# Substitutions in a nanobody against MliC

A loop glutamate stands out at this site, offering its carboxylate to the starting nanobody's CDR1 while other side chains pack around it. It belongs to MliC from Parasphingopyxis, a membrane-bound inhibitor of c-type lysozyme.

Target sequence: MRSMAIATTFLALGACSGGSTTDTAEPDTAGPGTDIVAPETHEAIPQAFQGRWDFTEDTCADPGSEMRLDIEADRISYYESSATPETITQTGPGALTVDHRFSGEGEEWTETLAYSLSEDGERLTVTSPDGSMSVRMRCPA

Starting nanobody: EVQLVESGGGLVQAGGSLRLSCVASGIISSKRPLAWYRQPPGNERDWVATIAGTHTKYADSVKGRFTVSRDNAKNTLYLQMNSLEPEDTATYYCWDLIRRIWGQGTLVTVSS

A model of the two together, with the target as the first chain:
Amino acid sequence: MRSMAIATTFLALGACSGGSTTDTAEPDTAGPGTDIVAPETHEAIPQAFQGRWDFTEDTCADPGSEMRLDIEADRISYYESSATPETITQTGPGALTVDHRFSGEGEEWTETLAYSLSEDGERLTVTSPDGSMSVRMRCPA
Amino acid sequence: EVQLVESGGGLVQAGGSLRLSCVASGIISSKRPLAWYRQPPGNERDWVATIAGTHTKYADSVKGRFTVSRDNAKNTLYLQMNSLEPEDTATYYCWDLIRRIWGQGTLVTVSS
Repeated sequence: MRSMAIATTFLALGACSGGSTTDTAEPDTAGPGTDIVAPETHEAIPQAFQGRWDFTEDTCADPGSEMRLDIEADRISYYESSATPETITQTGPGALTVDHRFSGEGEEWTETLAYSLSEDGERLTVTSPDGSMSVRMRCPA
Repeated sequence: EVQLVESGGGLVQAGGSLRLSCVASGIISSKRPLAWYRQPPGNERDWVATIAGTHTKYADSVKGRFTVSRDNAKNTLYLQMNSLEPEDTATYYCWDLIRRIWGQGTLVTVSS
């Protein structure tokens, strides 16, 4: 007789959830035609993504811009929130998926966002799991 | 807390015009980045236009035909759509980039 204590610790017996171990990261054979390298993780946001990003050159110069995004090695700052990256996964050339711990306006939450650089490194696209996105340009130093 | 409600969708003939509205509940700053997206039937949601302050950007497919604007006194975002094509048929959503919330959408159908 196994009384599964209702405690969260039964999450360790989470075999019952069966969770989606049908892992989307099918190992290394995801598609025809191209070798797939397993995603790499990083300890810090790569330098290519770092810097100040905003909507236009004019908004780069506007201290009140609500589109501003400042990316540092260990911190990502949006207009009314900032985040510590908890997991940084390389998903392709110039592409990251970042698990964030956000803080803003007295709230804390987590969110996974994807970051993608243009080939010249001058544009940054941020994409949410629901498909929403924002596109920014790199602000002059 | 911000809630967004789109309206103004409907059936329109190709070449016609339609103006969508997105009314925000609650106070939104004049610099708030707001966007329009659309989801064609059976497809993913595509970006259409963004406005932040007085600055605007458009997807290539709508440049010159669509104009995004805002009326800050009414907390309303607009999308003026001209020279509509059947390919513009979609559910149109507004998006608050800061609060990361969607409206419920309004359907635009463009008949040939």

All structures and outcomes here are computed predictions from a model's scoring of the interface, not measurements. Numbering runs sequentially along each chain, without an antibody scheme.

The glutamate is the target's Glu66. Nearby, CDR2 lies against the target's Phe55, while CDR3 and the framework cover the strand around its Met133. Each mutant is made from the baseline, the best design so far, and compared with it.

## Leu97→Met

Leu97, in the binder's CDR3, packs against the target's Met67 and Ser134. The substitution is predicted to be beneficial, and Met97 enters the baseline.

Methionine keeps the same partners, so the contacts do not explain the gain. Its longer, unbranched side chain may simply fit between them more comfortably.

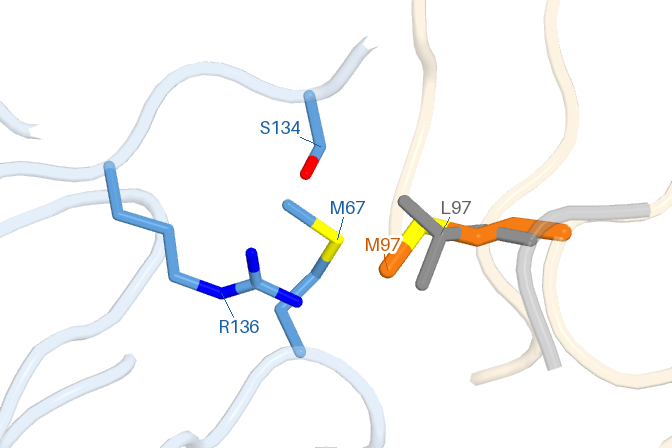
Leu97→Met beside the target's Met67, Ser134 and Arg136, with the old side chain gray, the new one orange and target residues blue. The close-ups each come from a single predicted structure, whose polar contacts are dashed; the description keeps to bonds found in a majority of the models.

## Arg32→Ser and Thr56→Ser

The binder's Arg32 forms a salt bridge with the target's Glu66, while its Thr56 only grazes the target's Phe55. This mutant is far inferior by the score and is dropped.

The model finds no reliable pose. Serine has neither arginine's charge nor its reach, making the lost bridge the likelier cause, although the substitutions are not separated.

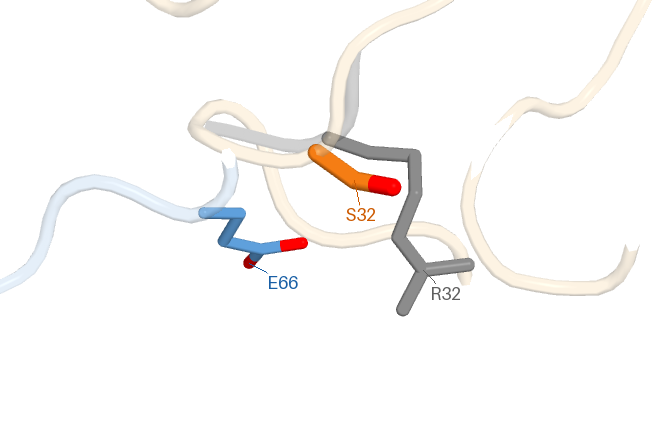
Arg32→Ser overlaid on the baseline pose, with the target's Glu66.

## Arg32→Ser and Thr50→Ser

The same replacement of the binder's bridging arginine comes with a change at Thr50, which packs on the target's Phe55. The pair is predicted to be strongly deleterious, and the baseline stands.

Again the pose is uncertain. Losing threonine's methyl could loosen the packing on the ring, but the shared Arg32 substitution is the simpler explanation.

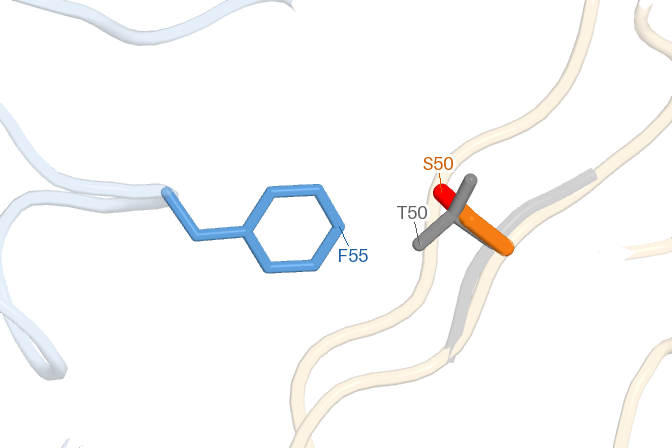
Thr50→Ser overlaid on the baseline pose, with the target's Phe55.

## Arg32→Lys and Arg100→Lys

The binder's Arg32 pairs with the target's Glu66, and its Arg100 bridges to the target's Glu111 and hydrogen-bonds to Ser128. Though both charges are preserved, the mutant is far inferior by the score and is discarded.

No dependable pose emerges. Lysine is shorter and lacks the flat guanidinium group that can grip both oxygens of a carboxylate, which may matter at one of these positions.

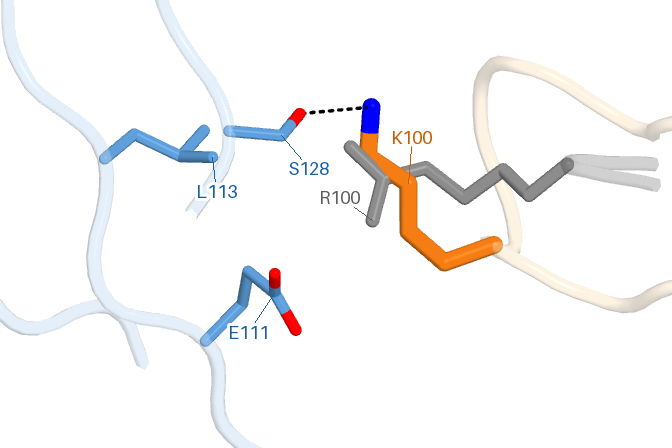
Arg100→Lys with the target's Glu111, Leu113 and Ser128.

## Thr54→Gly and Lys57→Gln

In the binder's CDR2, Thr54 has no lasting target contact, while Lys57 packs on the target's Phe55 and hydrogen-bonds to its backbone. The mutant is superior by the score, so both substitutions are kept.

Gln57 still packs on Phe55, but its hydrogen bond goes to the backbone of the target's Val135. A neutral amide, able to donate and accept, may suit that strand. Gly54 makes no steady contact but could ease the CDR2 turn, so neither can take sole credit.

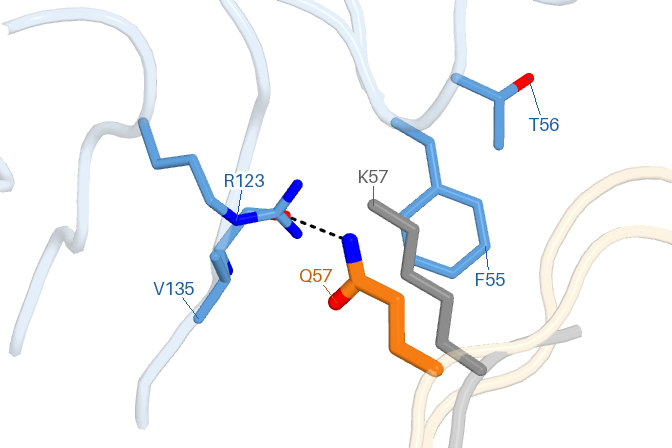
Lys57→Gln with the target's Phe55, Thr56, Arg123 and Val135.

## Ile51→Thr and Arg100→Lys

The binder's Ile51 brushes the target's Phe55, and its Arg100 engages the target's Glu111 and Ser128. Together these substitutions are predicted to be beneficial, and both join the baseline.

Lys100 keeps the salt bridge and gives up Ser128, while Thr51 remains peripheral. The binder's His55 gains a hydrogen bond to the target's Asp58, suggesting that CDR2 settles differently, and its Met97 gains packing on Ser134. Since Lys100 is tolerated here, Arg32→Lys probably drove the earlier double-lysine result.

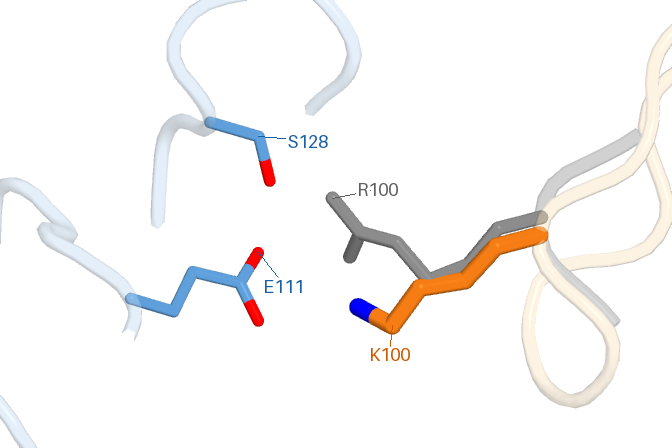
Arg100→Lys with the target's Glu111 and Ser128.

## Thr51→Ile and Ile98→Arg

Binder position 51, at the fringe of the target's Phe55, reverts, and the binder's Ile98, which packs on the target's Glu66 and Tyr79, becomes charged. The result is inferior by the score and is not retained.

Arg98 trades that packing for salt bridges to the target's Glu80 and Glu105. Such bridges may not repay the loss of a snug hydrophobic contact. The binder's His55 also picks up the target's Thr59 but loses its bond to Asp58, hinting that this bond depends on Thr51.

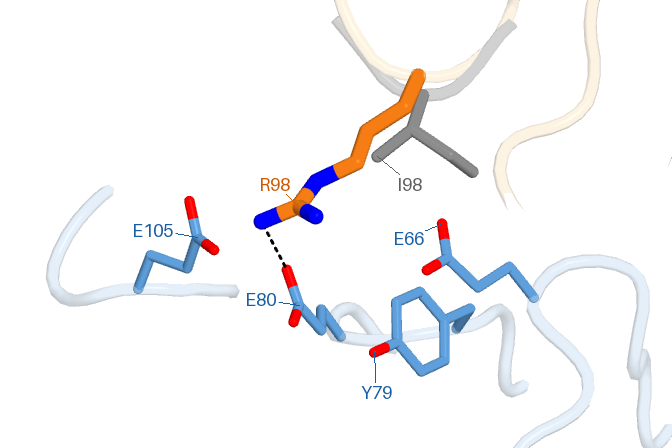
Ile98→Arg with the target's Glu66, Tyr79, Glu80 and Glu105.

## Ser29→Leu and Thr56→Val

The binder's Ser29 hydrogen-bonds to the target's Glu66, and its Thr56 lies at the edge of the target's Phe55. Making both hydrophobic is predicted to be strongly deleterious, leaving the baseline unchanged.

Val56 stays marginal and Leu29 finds no steady partner. The binder's Lys31 stops packing on the target's Gly64 and Glu66, and the Arg32 bridge disappears. A bulky hydrophobic residue at position 29 plausibly unsettles CDR1 as a whole.

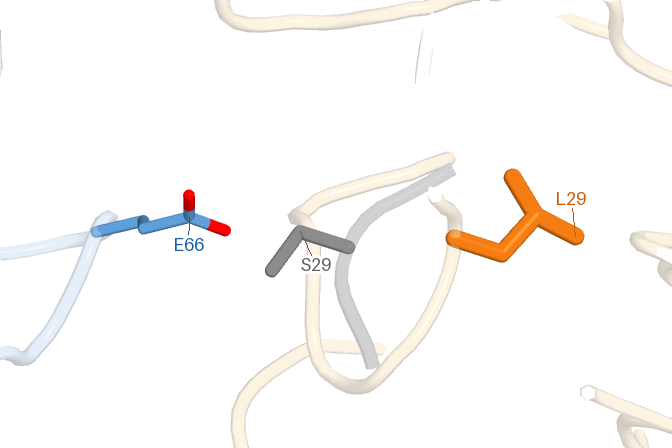
Ser29→Leu with the target's Glu66.

## Lys31→Asn and Gly53→Glu

The binder's Lys31 bridges to the target's Asp62 and packs on Gly64 and Glu66, while its Gly53 skims the target's Thr59. By the score this mutant is far inferior, and it is set aside.

The model cannot place it with confidence. Removing a positive charge and adding a negative one probably both work against this acidic surface, and glutamate may also crowd the space glycine leaves.

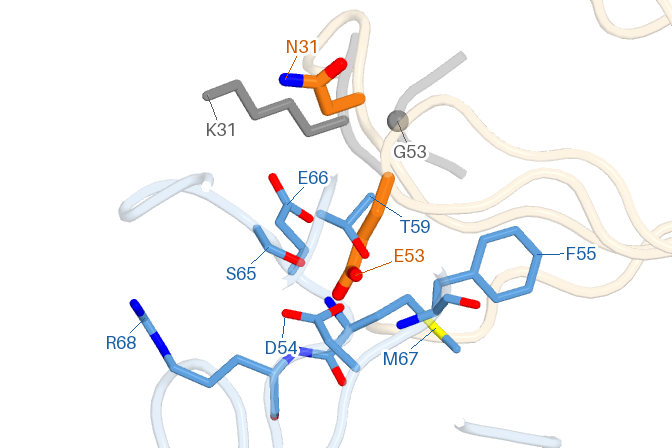
Lys31→Asn and Gly53→Glu overlaid on the baseline pose, with target residues including Phe55, Thr59, Glu66 and Met67.

## Lys31→Thr and His55→Leu

The binder's Lys31 holds the target's loop at Asp62, Gly64 and Glu66. Its His55 packs on the target's Phe55, Thr56 and Asp58, hydrogen-bonding to the last. The combination is predicted to be deleterious and is not adopted.

The nanobody docks differently, with Thr31 against the target's Gly131 and Met133, and Leu55 on its Ser118. Neither newcomer can reproduce its predecessor's interaction with an aspartate, which may explain the move.

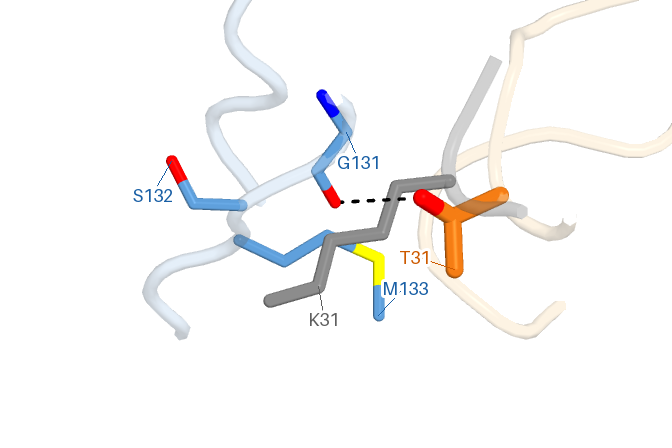
Lys31→Thr with the old binder overlaid on the new pose, beside the target's Gly131, Ser132 and Met133.

## Pro33→Ala and His55→Arg

The binder's Pro33 rests on the target's Glu66 and Met67, and its His55 contacts the target's Phe55, Thr56 and Asp58. This mutant is far inferior by the score, so neither change survives.

Arg55 gains a salt bridge to Asp58, and Ala33 uses its backbone to hydrogen-bond to Glu66. However, the binder's Ser29 loses its bond and Lys31 loses its packing. Proline's rigid ring may be what holds CDR1 in shape, though Arg55 could share the blame.

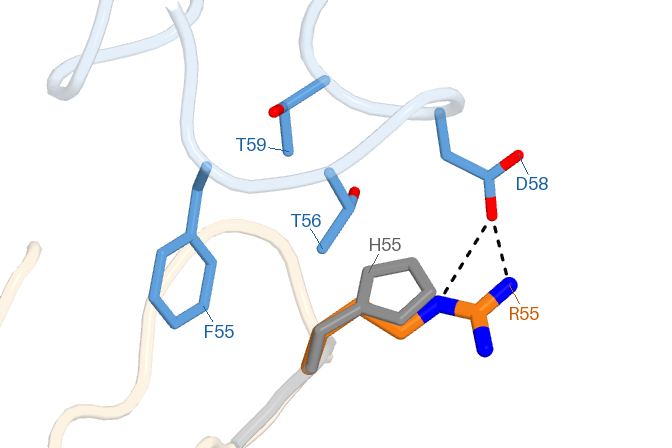
His55→Arg with the target's Phe55, Thr56, Asp58 and Thr59.

## Pro33→Arg

The binder's proline against the target's Glu66 and Met67 is now replaced alone. The substitution is predicted to be strongly deleterious, and Pro33 stays.

No credible pose is found. Despite the neighboring glutamate, this spot seems to need a compact, rigid residue more than a positive charge.

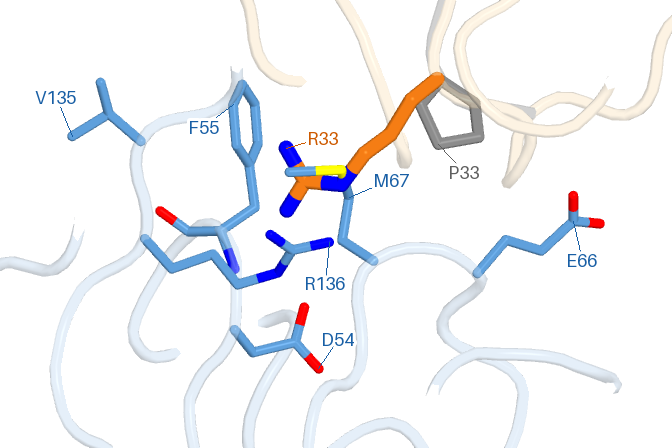
Pro33→Arg overlaid on the baseline pose, with target residues including Phe55, Glu66, Met67 and Val135.

## Arg32→Asp and Thr51→Arg

The binder's Arg32 bridges to the target's Glu66, while its Thr51 scarcely meets the target's Phe55. Far inferior by the score, this mutant is rejected.

Its pose is unresolved. Aspartate would face Glu66 with a like charge, and an arginine at position 51 evidently does not compensate and may add trouble of its own.

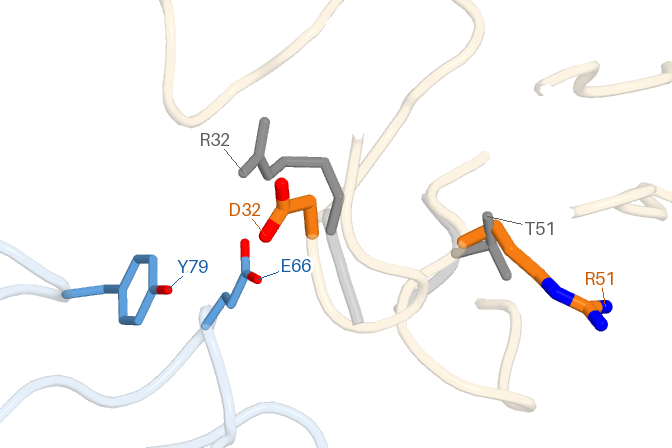
Arg32→Asp and Thr51→Arg overlaid on the baseline pose, with the target's Glu66 and Tyr79.

## Ile98→Leu and Lys100→Arg

In the binder's CDR3, Ile98 packs on the target's Glu66 and Tyr79, and Lys100 pairs with the target's Glu111. These conservative changes are predicted to be deleterious, so the baseline holds.

Arg100 keeps the bridge and recovers the bond to Ser128, but Leu98 retains only Tyr79. The binder also loses the Gln57 bond to Val135 and the Lys31 packing on Gly64. Leucine's different branching may fit less well, though the reversion could contribute.

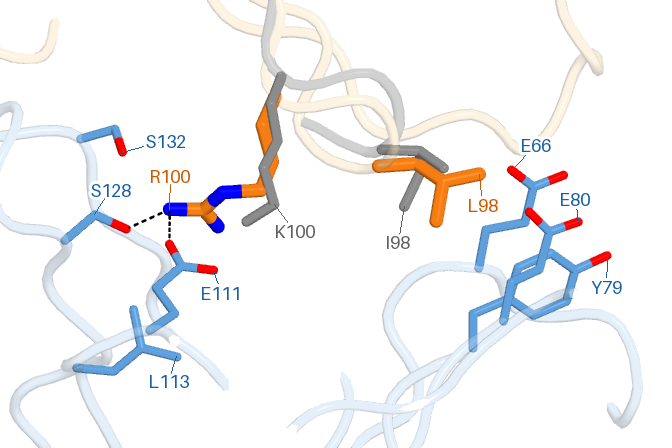
Ile98→Leu and Lys100→Arg with target residues including Glu66, Tyr79, Glu111 and Ser128.

## Ala52→Val and Ile98→Leu

The binder's Ala52 sits on the target's Phe55, and its Ile98 spans the target's Glu66 and Tyr79. The score rates this pair inferior, and it goes no further.

Val52 extends to the target's Met67, but Leu98 again misses Glu66 and the binder's Lys31 again leaves Gly64. That repeated pattern points toward position 98 without isolating it.

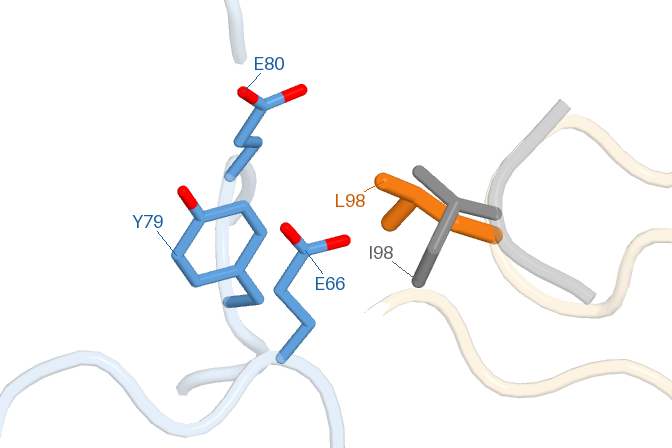
Ile98→Leu with the target's Glu66, Tyr79 and Glu80.

## Ser29→Tyr

The binder's Ser29, hydrogen-bonded to the target's Glu66, becomes an aromatic residue that still carries a hydroxyl. This is predicted to be deleterious, and serine remains.

Tyr29 makes only glancing contact with Glu66. The binder's Ala52 reaches Met67, but its Lys31 comes off Gly64 and Glu66. With no second substitution involved, this supports the idea that bulk here displaces CDR1.

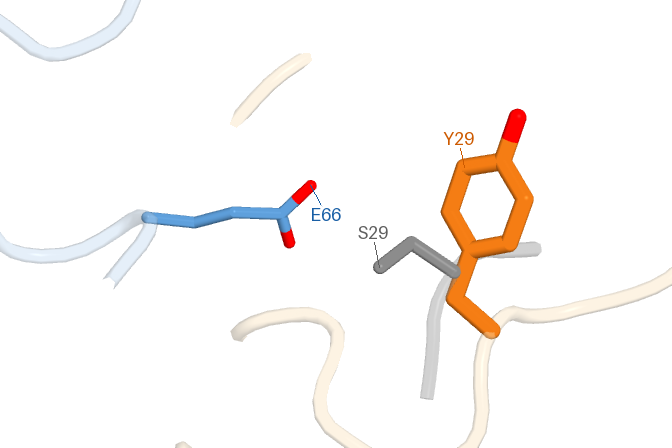
Ser29→Tyr with the target's Glu66.

## Ser29→Phe and Ile98→Val

Both original binder residues touch the target's Glu66, Ser29 through a hydrogen bond and Ile98 through packing that extends to Tyr79. The mutant comes out far inferior by the score and is dropped.

Phe29 has no stable partner, and the shorter Val98 packs on the target's Tyr79 and Glu80. The binder's Lys31 packing and Gln57 hydrogen bond also go. Loosening the hold on Glu66 from both CDR1 and CDR3 may explain the large decline.

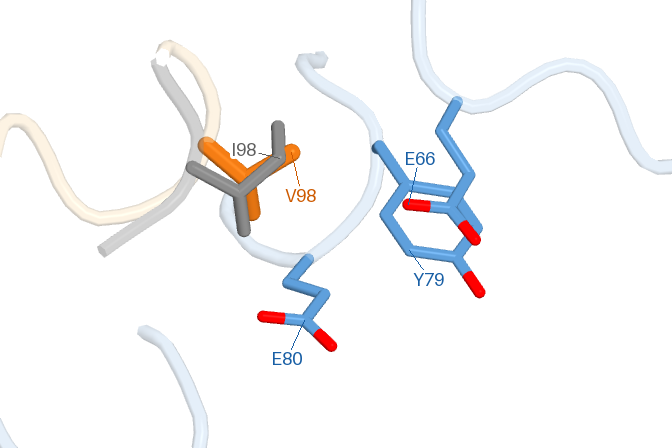
Ile98→Val with the target's Glu66, Tyr79 and Glu80.

## Ser29→Asn

The binder's serine, with its hydrogen bond to the target's Glu66, gives way to a small amide. The substitution is predicted to be neutral, and the baseline keeps Ser29.

Asn29 hardly contacts Glu66, yet the binder's Lys31 and Arg32 keep their interactions. Elsewhere, its Trp102 gains packing on the target's Asp130 and Met97 loses Ser134. Being small and polar apparently matters more at position 29 than the hydrogen bond itself.

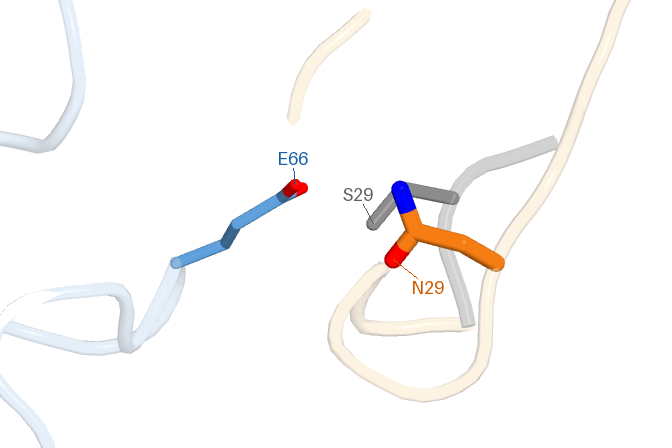
Ser29→Asn with the target's Glu66.

## What this target wants

The best design carries Ile51→Thr, Thr54→Gly, Lys57→Gln, Leu97→Met and Arg100→Lys. It is far superior to the start by the score, with a confidently predicted interface.

Final nanobody: EVQLVESGGGLVQAGGSLRLSCVASGIISSKRPLAWYRQPPGNERDWVATTAGGHTQYADSVKGRFTVSRDNAKNTLYLQMNSLEPEDTATYYCWDMIRKIWGQGTLVTVSS

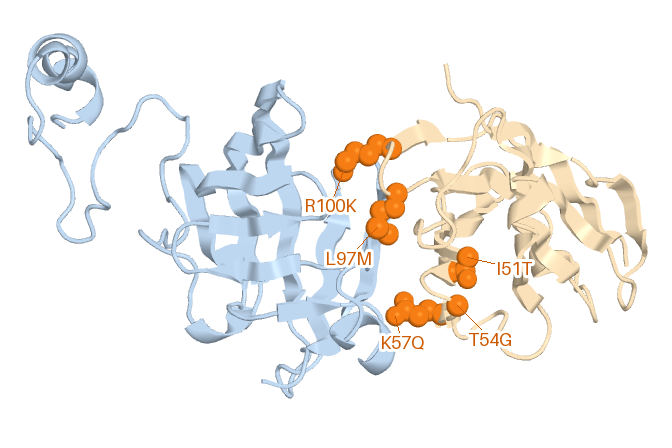
The final complex, with the target pale blue, the binder pale orange and side chains that differ from the start as orange spheres.

The predictions favor a well-shaped, positively charged CDR1 against the target's Asp62 and Glu66. That means a small polar residue at binder position 29, lysine at 31, arginine at 32 and proline at 33. Every mutant lacking Arg32 loses its pose, although each also carries another substitution.

In CDR2, they favor compact Thr50 and Ala52 against the target's Phe55, His55 bonding to the target's Asp58, and Gln57 reaching the Val135 backbone, accompanied by Thr51 and Gly54. In CDR3, they favor flexible Met97 on the target's Met67, Ile98 spanning Glu66 and Tyr79, and a positive residue at 100 opposite Glu111. The binder's aromatic Tyr37, Trp47, Trp95 and Trp102 cover the target's Ser132 and Met133, but are never varied.

The modelled results argue against bulk at binder position 29, replacing Arg32 or Pro33, and stripping positive charge from CDR1. They also give no support to new salt bridges that come at the expense of packing around the target's Glu66.